# Fitting a minibinder to the delta subunit of ATP synthase

A phenylalanine sits on a helix of the ATP synthase delta subunit from Desulfofervidus auxilii, offering its ring to an approaching binder. Around it lie aliphatic side chains, further aromatics and a charged rim. Our starting design, a 90-residue minibinder, laid two helices across this surface.

Target sequence: MIGIGIARRYATALFKVGLEDNKVEEYGKELKEITDFLEANKDLKSYLITPLFEKSLRKQVLETILEKANLSEIMKRFLTLLFDKKRLLYLKDIFNYYATLLDEYKGICRAELISAVSLTDDILEAIKARLKEVTGKKEVVLEIKEDPQLIGGVVTKIGDMVYDGSIRRQLNILKENLKRGEV

Starting binder: SREELERRIEELERQLQELINQFGDPISRYFRARRRLPRAEERGDEEEVRELSEELERLLPEIGRLLVRAEVVGRELKAVKKEMEEEEEQ

In silico complex, binder last:
């Protein structure tokens, strides 16, 4: 899709500037803050991206947002560029891809965990440990969702990959390995 | 008349600039509260978390109401400018 490629190029360009400035995390945080603000204010977002309204007026509103958010000069220039090029509509996609670049840079596995029942902290830590082992990543961040319609087990989503399995089975395998001293 | 249209344009432009200026305070308060909220959550300060969350909830409609007013004025301004242009072509 042309829009996805555009968003990835902008995210990559900003990430490269962040590497040069040693501010990839700071720029990611600022990008998240603005993205979250506009997602919470859908009418304002629509106003800024819709050409039905005067560009000069929409730009003044954008500039007020950027100044009052106290963003870095790089971030203000980046968001103004997106507005001027009519690419502000891709902002959420730009942030999402930037976040994947940042996760890879930091060695983070970000996983969505979907379960029919609430999981105890002990089980969650065991799942994290297993995911670190399988992925080789330095750190695992779990987003937990409950889905009562799920028929047993746990579904783990990492990026586009989906893993399905019984948590009991995975824990039993780990438990047996610990008894044998193989872990 | 043209003079009436010109006076109307000037008034609408003044109203619009005033509305744009009014965005500054609620936006500034929004980002201040948004940045404080995670720290309050880390400290376990349930009262501050509640207060910040309630402030964020109030600020969103305030920004929305300002936007609606700016859109109404902006649409009227565009219409009056178009009417003045049409009279000049006659």
């Amino acid at each position: 899709m042309i829009g996805i490629g555009i968003a990835r190029r902008y995210a990559t360009a900003l990430f490269k500037v962040g590497l040069e400035d040693n501010k990839v995390e700071e720029y990611g945080k600022e990008l998240k803050e603005i993205t979250d603000f506009l997602e919470a204010n859908k009418d304002l977002k629509s106003y800024l991206i819709t050409p039905l309204f005067e560009k000069s007026l929409r730009k003044q509103v954008l500039e007020t947002i950027l100044e009052k958010a106290n963003l870095s000069e790089i971030m203000k220039r980046f968001l103004t560029l997106l507005f001027d090029k009519k690419r502000l509509l891709y902002l959420k996609d730009i942030f999402n891809y930037y976040a994947t670049l940042l996760d890879e840079y930091k060695g983070i596995c970000r996983a969505e965990l979907i379960s029919a029942v609430s999981l105890t902290d002990d089980i969650l830590e065991a799942i994290k440990a297993r995911l670190k082992e399988v992925t080789g990543k330095k750190e695992v961040v779990l987003e937990i969702k409950e889905d009562p319609q799920l028929i047993g087990g746990v579904v783990t989503k990492i990026g586009d990959m989906v893993y399905d399995g019984s948590i009991r089975r995975q824990l039993n395998i780990l438990k047996e390995n610990l008894k044998r001293g193989e872990v | 008349s043209r003079e009436e249209l010109e006076r109307r344009i000037e008034e609408l432009e003044r109203q619009l600039q005033e509305l744009i200026n009014q965005f500054g305070d609620p936006i500034s308060r929004y980002f201040r509260a948004r940045r404080r909220l995670p720290r309050a959550e880390e400290r376990g300060d349930e009262e501050e978390v509640r207060e910040l969350s309630e402030e964020l909830e109030r600020l969103l409609p305030e920004i929305g109401r300002l936007l609606v007013r700016a859109e109404v004025v902006g649409r009227e301004l565009k219409a009056v400018k178009k009417e003045m242009e049409e009279e000049e072509e006659q």

All structures and binding effects here were computed, and none was measured. Each variant was built on the best design so far, the incumbent, and compared with it.

## 1. F31->M and L67->T

The binder's F31, on its first helix, touched target E33, A69 and that phenylalanine, F37. L67, on the second helix, lay against target D43, L44 and Y47. Grafting both swaps onto the incumbent left its predicted grip about the same, so neither was kept.

M31 retained F37 and A69 but lost E33, while T67 kept all the leucine's partners. Flexible methionine may be a fair substitute for a ring here.

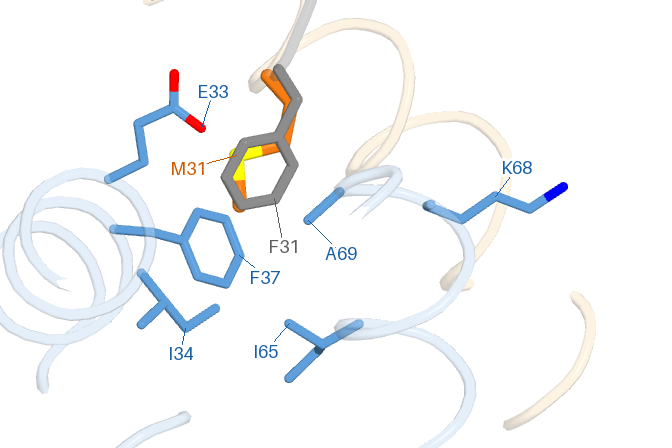
F31->M near target E33, F37 and A69, with the old side chain gray, the new one orange and target residues blue. Dashes in these pictures mark polar contacts in a single prediction; only those that persist from model to model count as bonds in the text.

## 2. I20->N and E71->R

Binder I20 rested on target L57 and Q60, and E71 on target Y47 and F53. This variant brought a predicted loss of affinity and was dropped.

N20 hydrogen-bonded to Q60 but gave up the isoleucine's packing, while R71 still met both aromatics. Losing hydrophobic contact could explain the result, though the charge reversal might equally be responsible.

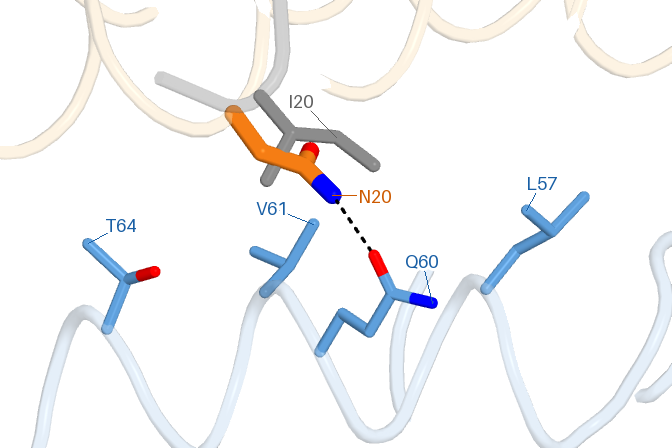
I20->N beside target L57, Q60, V61 and T64.

## 3. L60->I

On the second helix, binder L60 packed against target A40. Taken alone, the L60->I variant may well bind more tightly, by the prediction, and it became the incumbent.

I60 only grazed target A40 and N41, so the contacts do not explain the gain. Isoleucine branches closer to the backbone, a shape that perhaps lets the helices settle more comfortably.

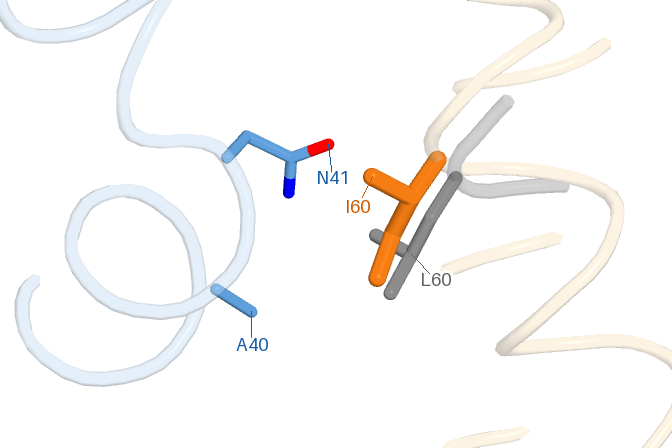
L60->I opposite target A40 and N41.

## 4. F31->Y and L67->I

In the new incumbent, binder F31 touched target E33, I34, F37 and A69, and L67 still met D43, L44 and Y47. Grafting in these swaps greatly loosened the modelled grip, and they were discarded.

Y31 lost I34, while I67 kept the same neighbors. Tyrosine's hydroxyl may be costly to bury in this largely nonpolar spot, but the swaps were not separated. Branching near the backbone is an insufficient explanation at 67, since threonine shares that feature.

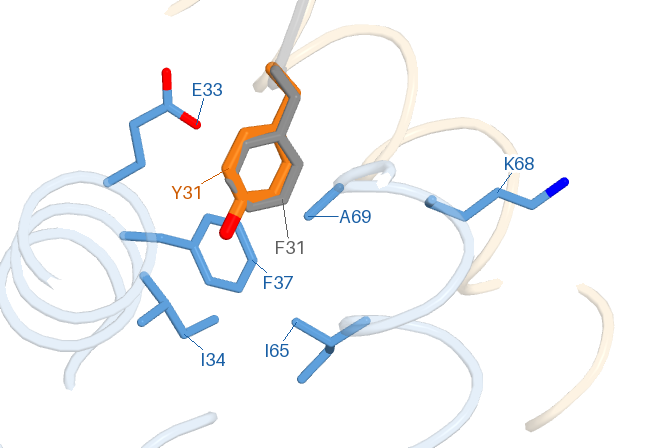
F31->Y among target E33, I34, F37 and A69.

## 5. L16->A and Y30->Q

Both positions lie on the binder's first helix, where L16 touched target L57 and Y30 leaned on target F37. The variant yielded a predicted affinity gain, and both swaps were carried forward.

A16 scarcely reached L57. Q30 stayed against F37 and added a hydrogen bond to target N41. Binder I20 and F23 picked up target V61, and binder I27 reached F37 as I63 left it. Trimming bulk may have let the helix reseat, though this pair alone could not show which swap mattered.

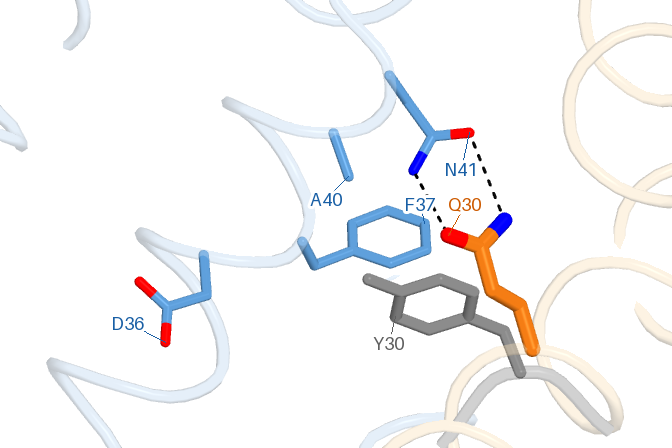
Y30->Q beside target D36, F37, A40 and N41.

## 6. E13->H

Binder E13, early in the first helix, had no lasting contact with the target. By itself, E13->H is expected to bind about as tightly as the incumbent, which stayed.

Histidine found no steady partner either, as seems natural for a position outside the interface. Elsewhere, binder V73 gained contact with target L57.

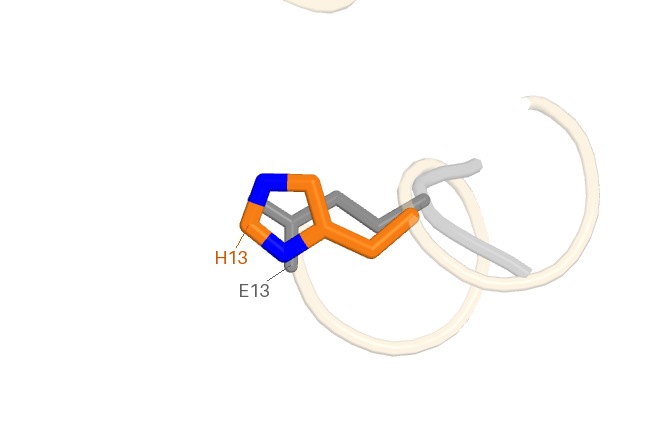
E13->H, with no target residue close enough to draw.

## 7. S28->K and E83->Q

Binder S28 sat against target K68, while E83, far along the second helix, had no regular partner. Adding both swaps left the computed grip essentially unchanged, and neither was adopted.

K28 still touched K68, and Q83 remained uninvolved. Neighboring lysines can repel, but these may be flexible enough to hold their charges apart.

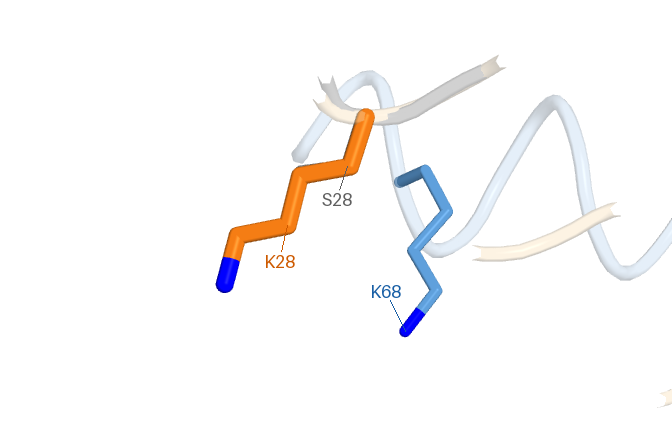
S28->K next to target K68.

## 8. S28->K

Here the binder's serine beside target K68 was the only residue changed. The prediction was affinity parity, so the incumbent stood.

Lysine again preserved the contact. This suggests that position 28 is permissive, and that E83->Q had not been masking a penalty.

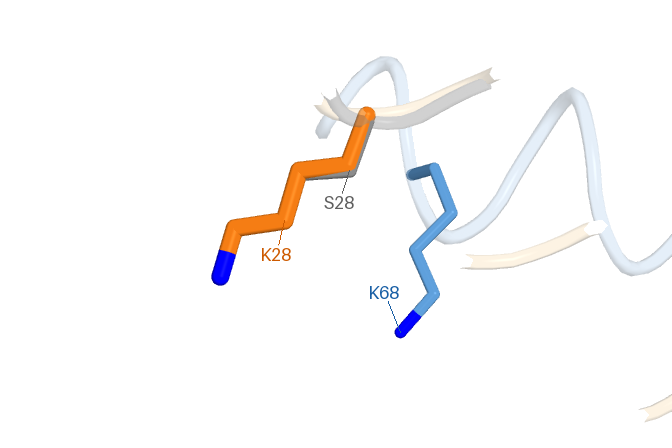
The single swap S28->K beside target K68.

## 9. F23->M and E85->A

Binder F23 covered target V61, whereas E85 lay off the interface. This variant may well match the incumbent in modelled affinity, and it was not retained.

M23 kept V61, and A85 made no steady contact. Binder A16 settled onto target L57, while binder F31, R34 and A70 lost target E33, F37 and Y47, respectively. A nonpolar chain apparently serves about as well as a ring over this valine.

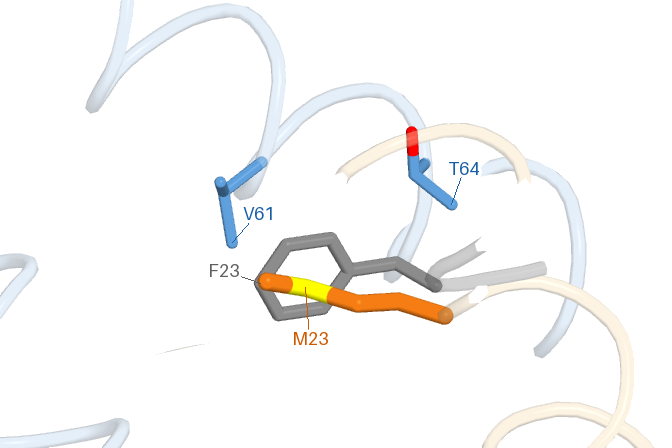
F23->M facing target V61 and T64.

## 10. K78->I

From the second helix, binder K78 hydrogen-bonded to the backbone of L52 in a target loop. Grafting K78->I onto the incumbent made little difference to its predicted grip, so lysine stayed.

Isoleucine cannot make that bond and instead packed against target E54. Exposed hydrogen bonds compete with water, which may be why this one was dispensable.

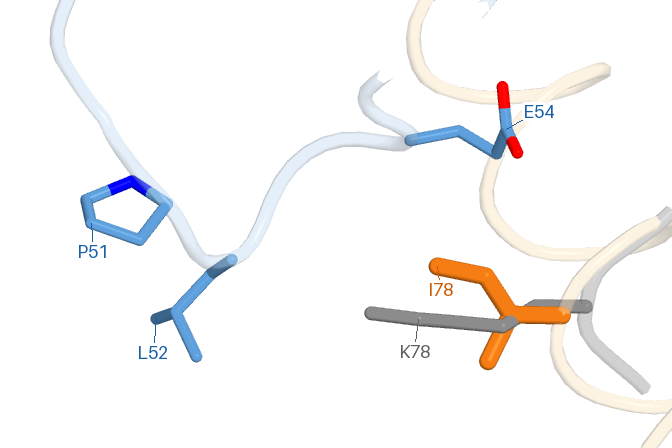
K78->I near target P51, L52 and E54.

## 11. F31->L

Binder F31 now nestled among target E33, F37, I65 and A69. The leucine variant came out level in predicted affinity and was set aside.

L31 kept E33, F37 and A69, exchanging I65 for K68. Together with the methionine variant, this suggests the site needs hydrophobic bulk more than an aromatic ring.

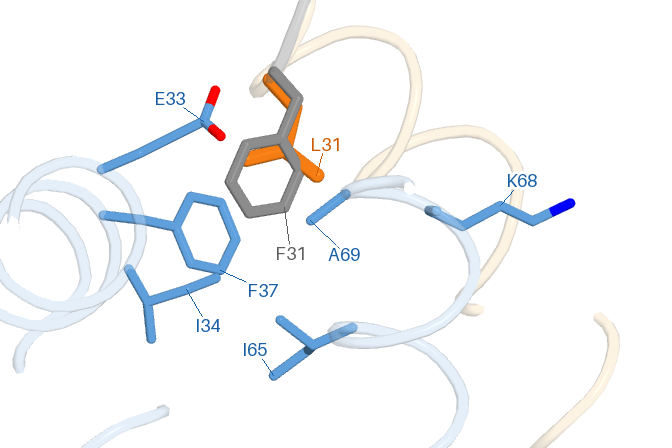
F31->L among target E33, F37, I65, K68 and A69.

## 12. Q30->Y

Binder Q30 lay on target F37 and hydrogen-bonded to N41. Taken alone, the return to tyrosine is predicted to bind less tightly, and glutamine remained.

Y30 touched F37 without the bond to N41. Binder I63 regained F37, but I27 lost it, and binder R34 lost its packing and backbone hydrogen bond with target D36. The large ring may keep its neighbors from seating. Because A16 was still present, this variant isolated a benefit of glutamine over tyrosine.

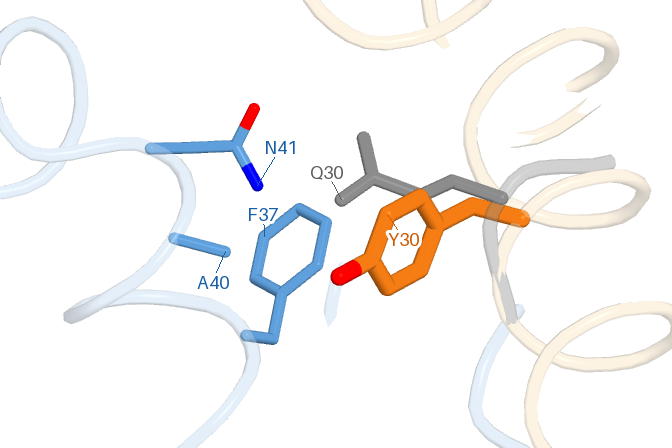
Q30->Y beside target F37, A40 and N41.

## 13. S28->K and E86->R

Binder S28 adjoined target K68, and E86, near the binder's C-terminus, had no stable target contact. Introducing the pair left the modelled grip much as it was, and the incumbent held.

K28 again met K68, R86 found no partner, and binder F31 slipped off target E33. The charge reversal was probably too remote to matter.

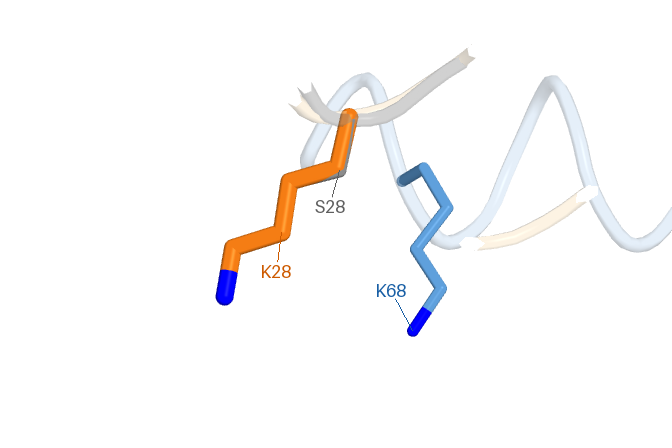
S28->K alongside target K68.

## 14. Q30->N and I60->V

Binder Q30 bridged target F37 and N41, while binder I60 brushed A40 and N41. Shortening both gave predicted parity, so neither swap was kept.

N30 stayed on F37 without the hydrogen bond, and V60 made the same glancing contacts as isoleucine. Unless the swaps offset each other, glutamine's advantage over tyrosine may owe more to its smaller size than to that bond. Valine also preserves isoleucine's early branch.

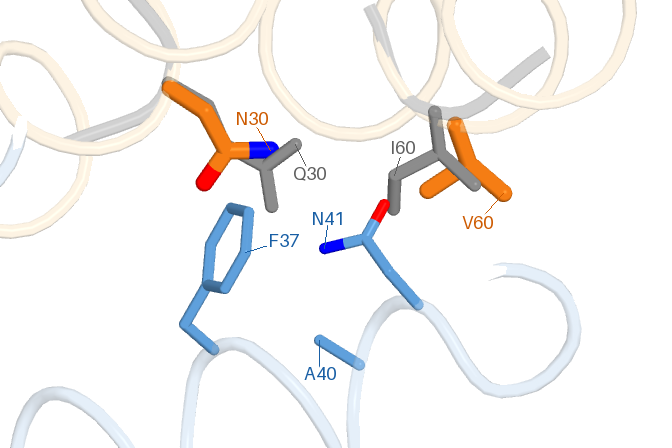
Q30->N and I60->V near target F37, A40 and N41.

## 15. R43->A

Binder R43, on the first helix, had no persistent target contact. On its own, the alanine variant may well equal the incumbent in computed affinity, and it was not adopted.

A43 likewise had no steady partner, so the interface probably had little to lose.

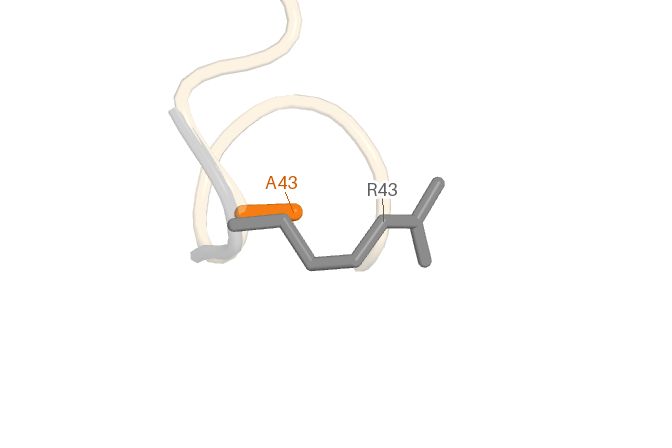
R43->A, with no target residue within drawing range.

## What this target wants

The best design was variant 5, carrying L16->A, Y30->Q and L60->I. It was predicted to bind far better than the start, with a confidently modelled interface.

Final binder: SREELERRIEELERQAQELINQFGDPISRQFRARRRLPRAEERGDEEEVRELSEELERLIPEIGRLLVRAEVVGRELKAVKKEMEEEEEQ

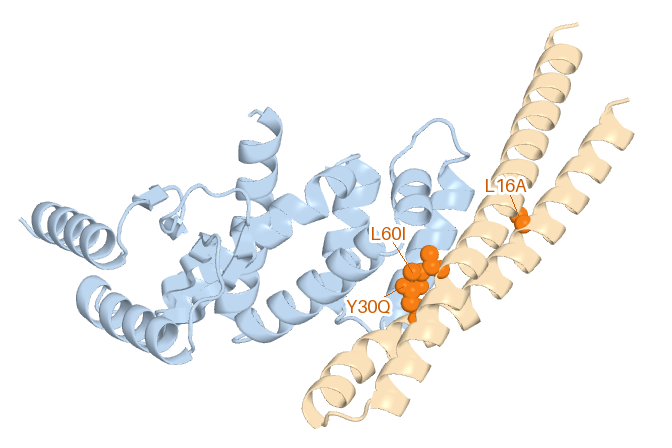
The final complex, target pale blue and binder pale orange, with side chains that differ from the start as orange spheres.

The predictions favor a largely hydrophobic first helix face: binder I20 and F23 over target V61, with I27 and F31 against F37 and I65. Leucine was tolerated at 31, as was methionine at 23 or 31 in paired swaps. Beside target F37 and N41, binder position 30 favors a modest amide, glutamine or possibly asparagine, over tyrosine. Alanine at 16 was never tested alone.

On the second helix, the predictions favor isoleucine over leucine at 60, with valine a plausible alternative. Binder I63, L67, A70 and E71 cover the target's L44, Y47 and F53 patch. At the rim, binder R34 bonds to the backbone of target D36, and R35 forms a salt bridge with E33, though neither arginine was varied. Binder positions 28 and 78 appear forgiving, and swaps outside the interface offered no predicted gain.

Besides tyrosine at 30, the predictions argue against I20->N with E71->R, and most strongly against F31->Y with L67->I, although the responsible swap in each pair remains unknown.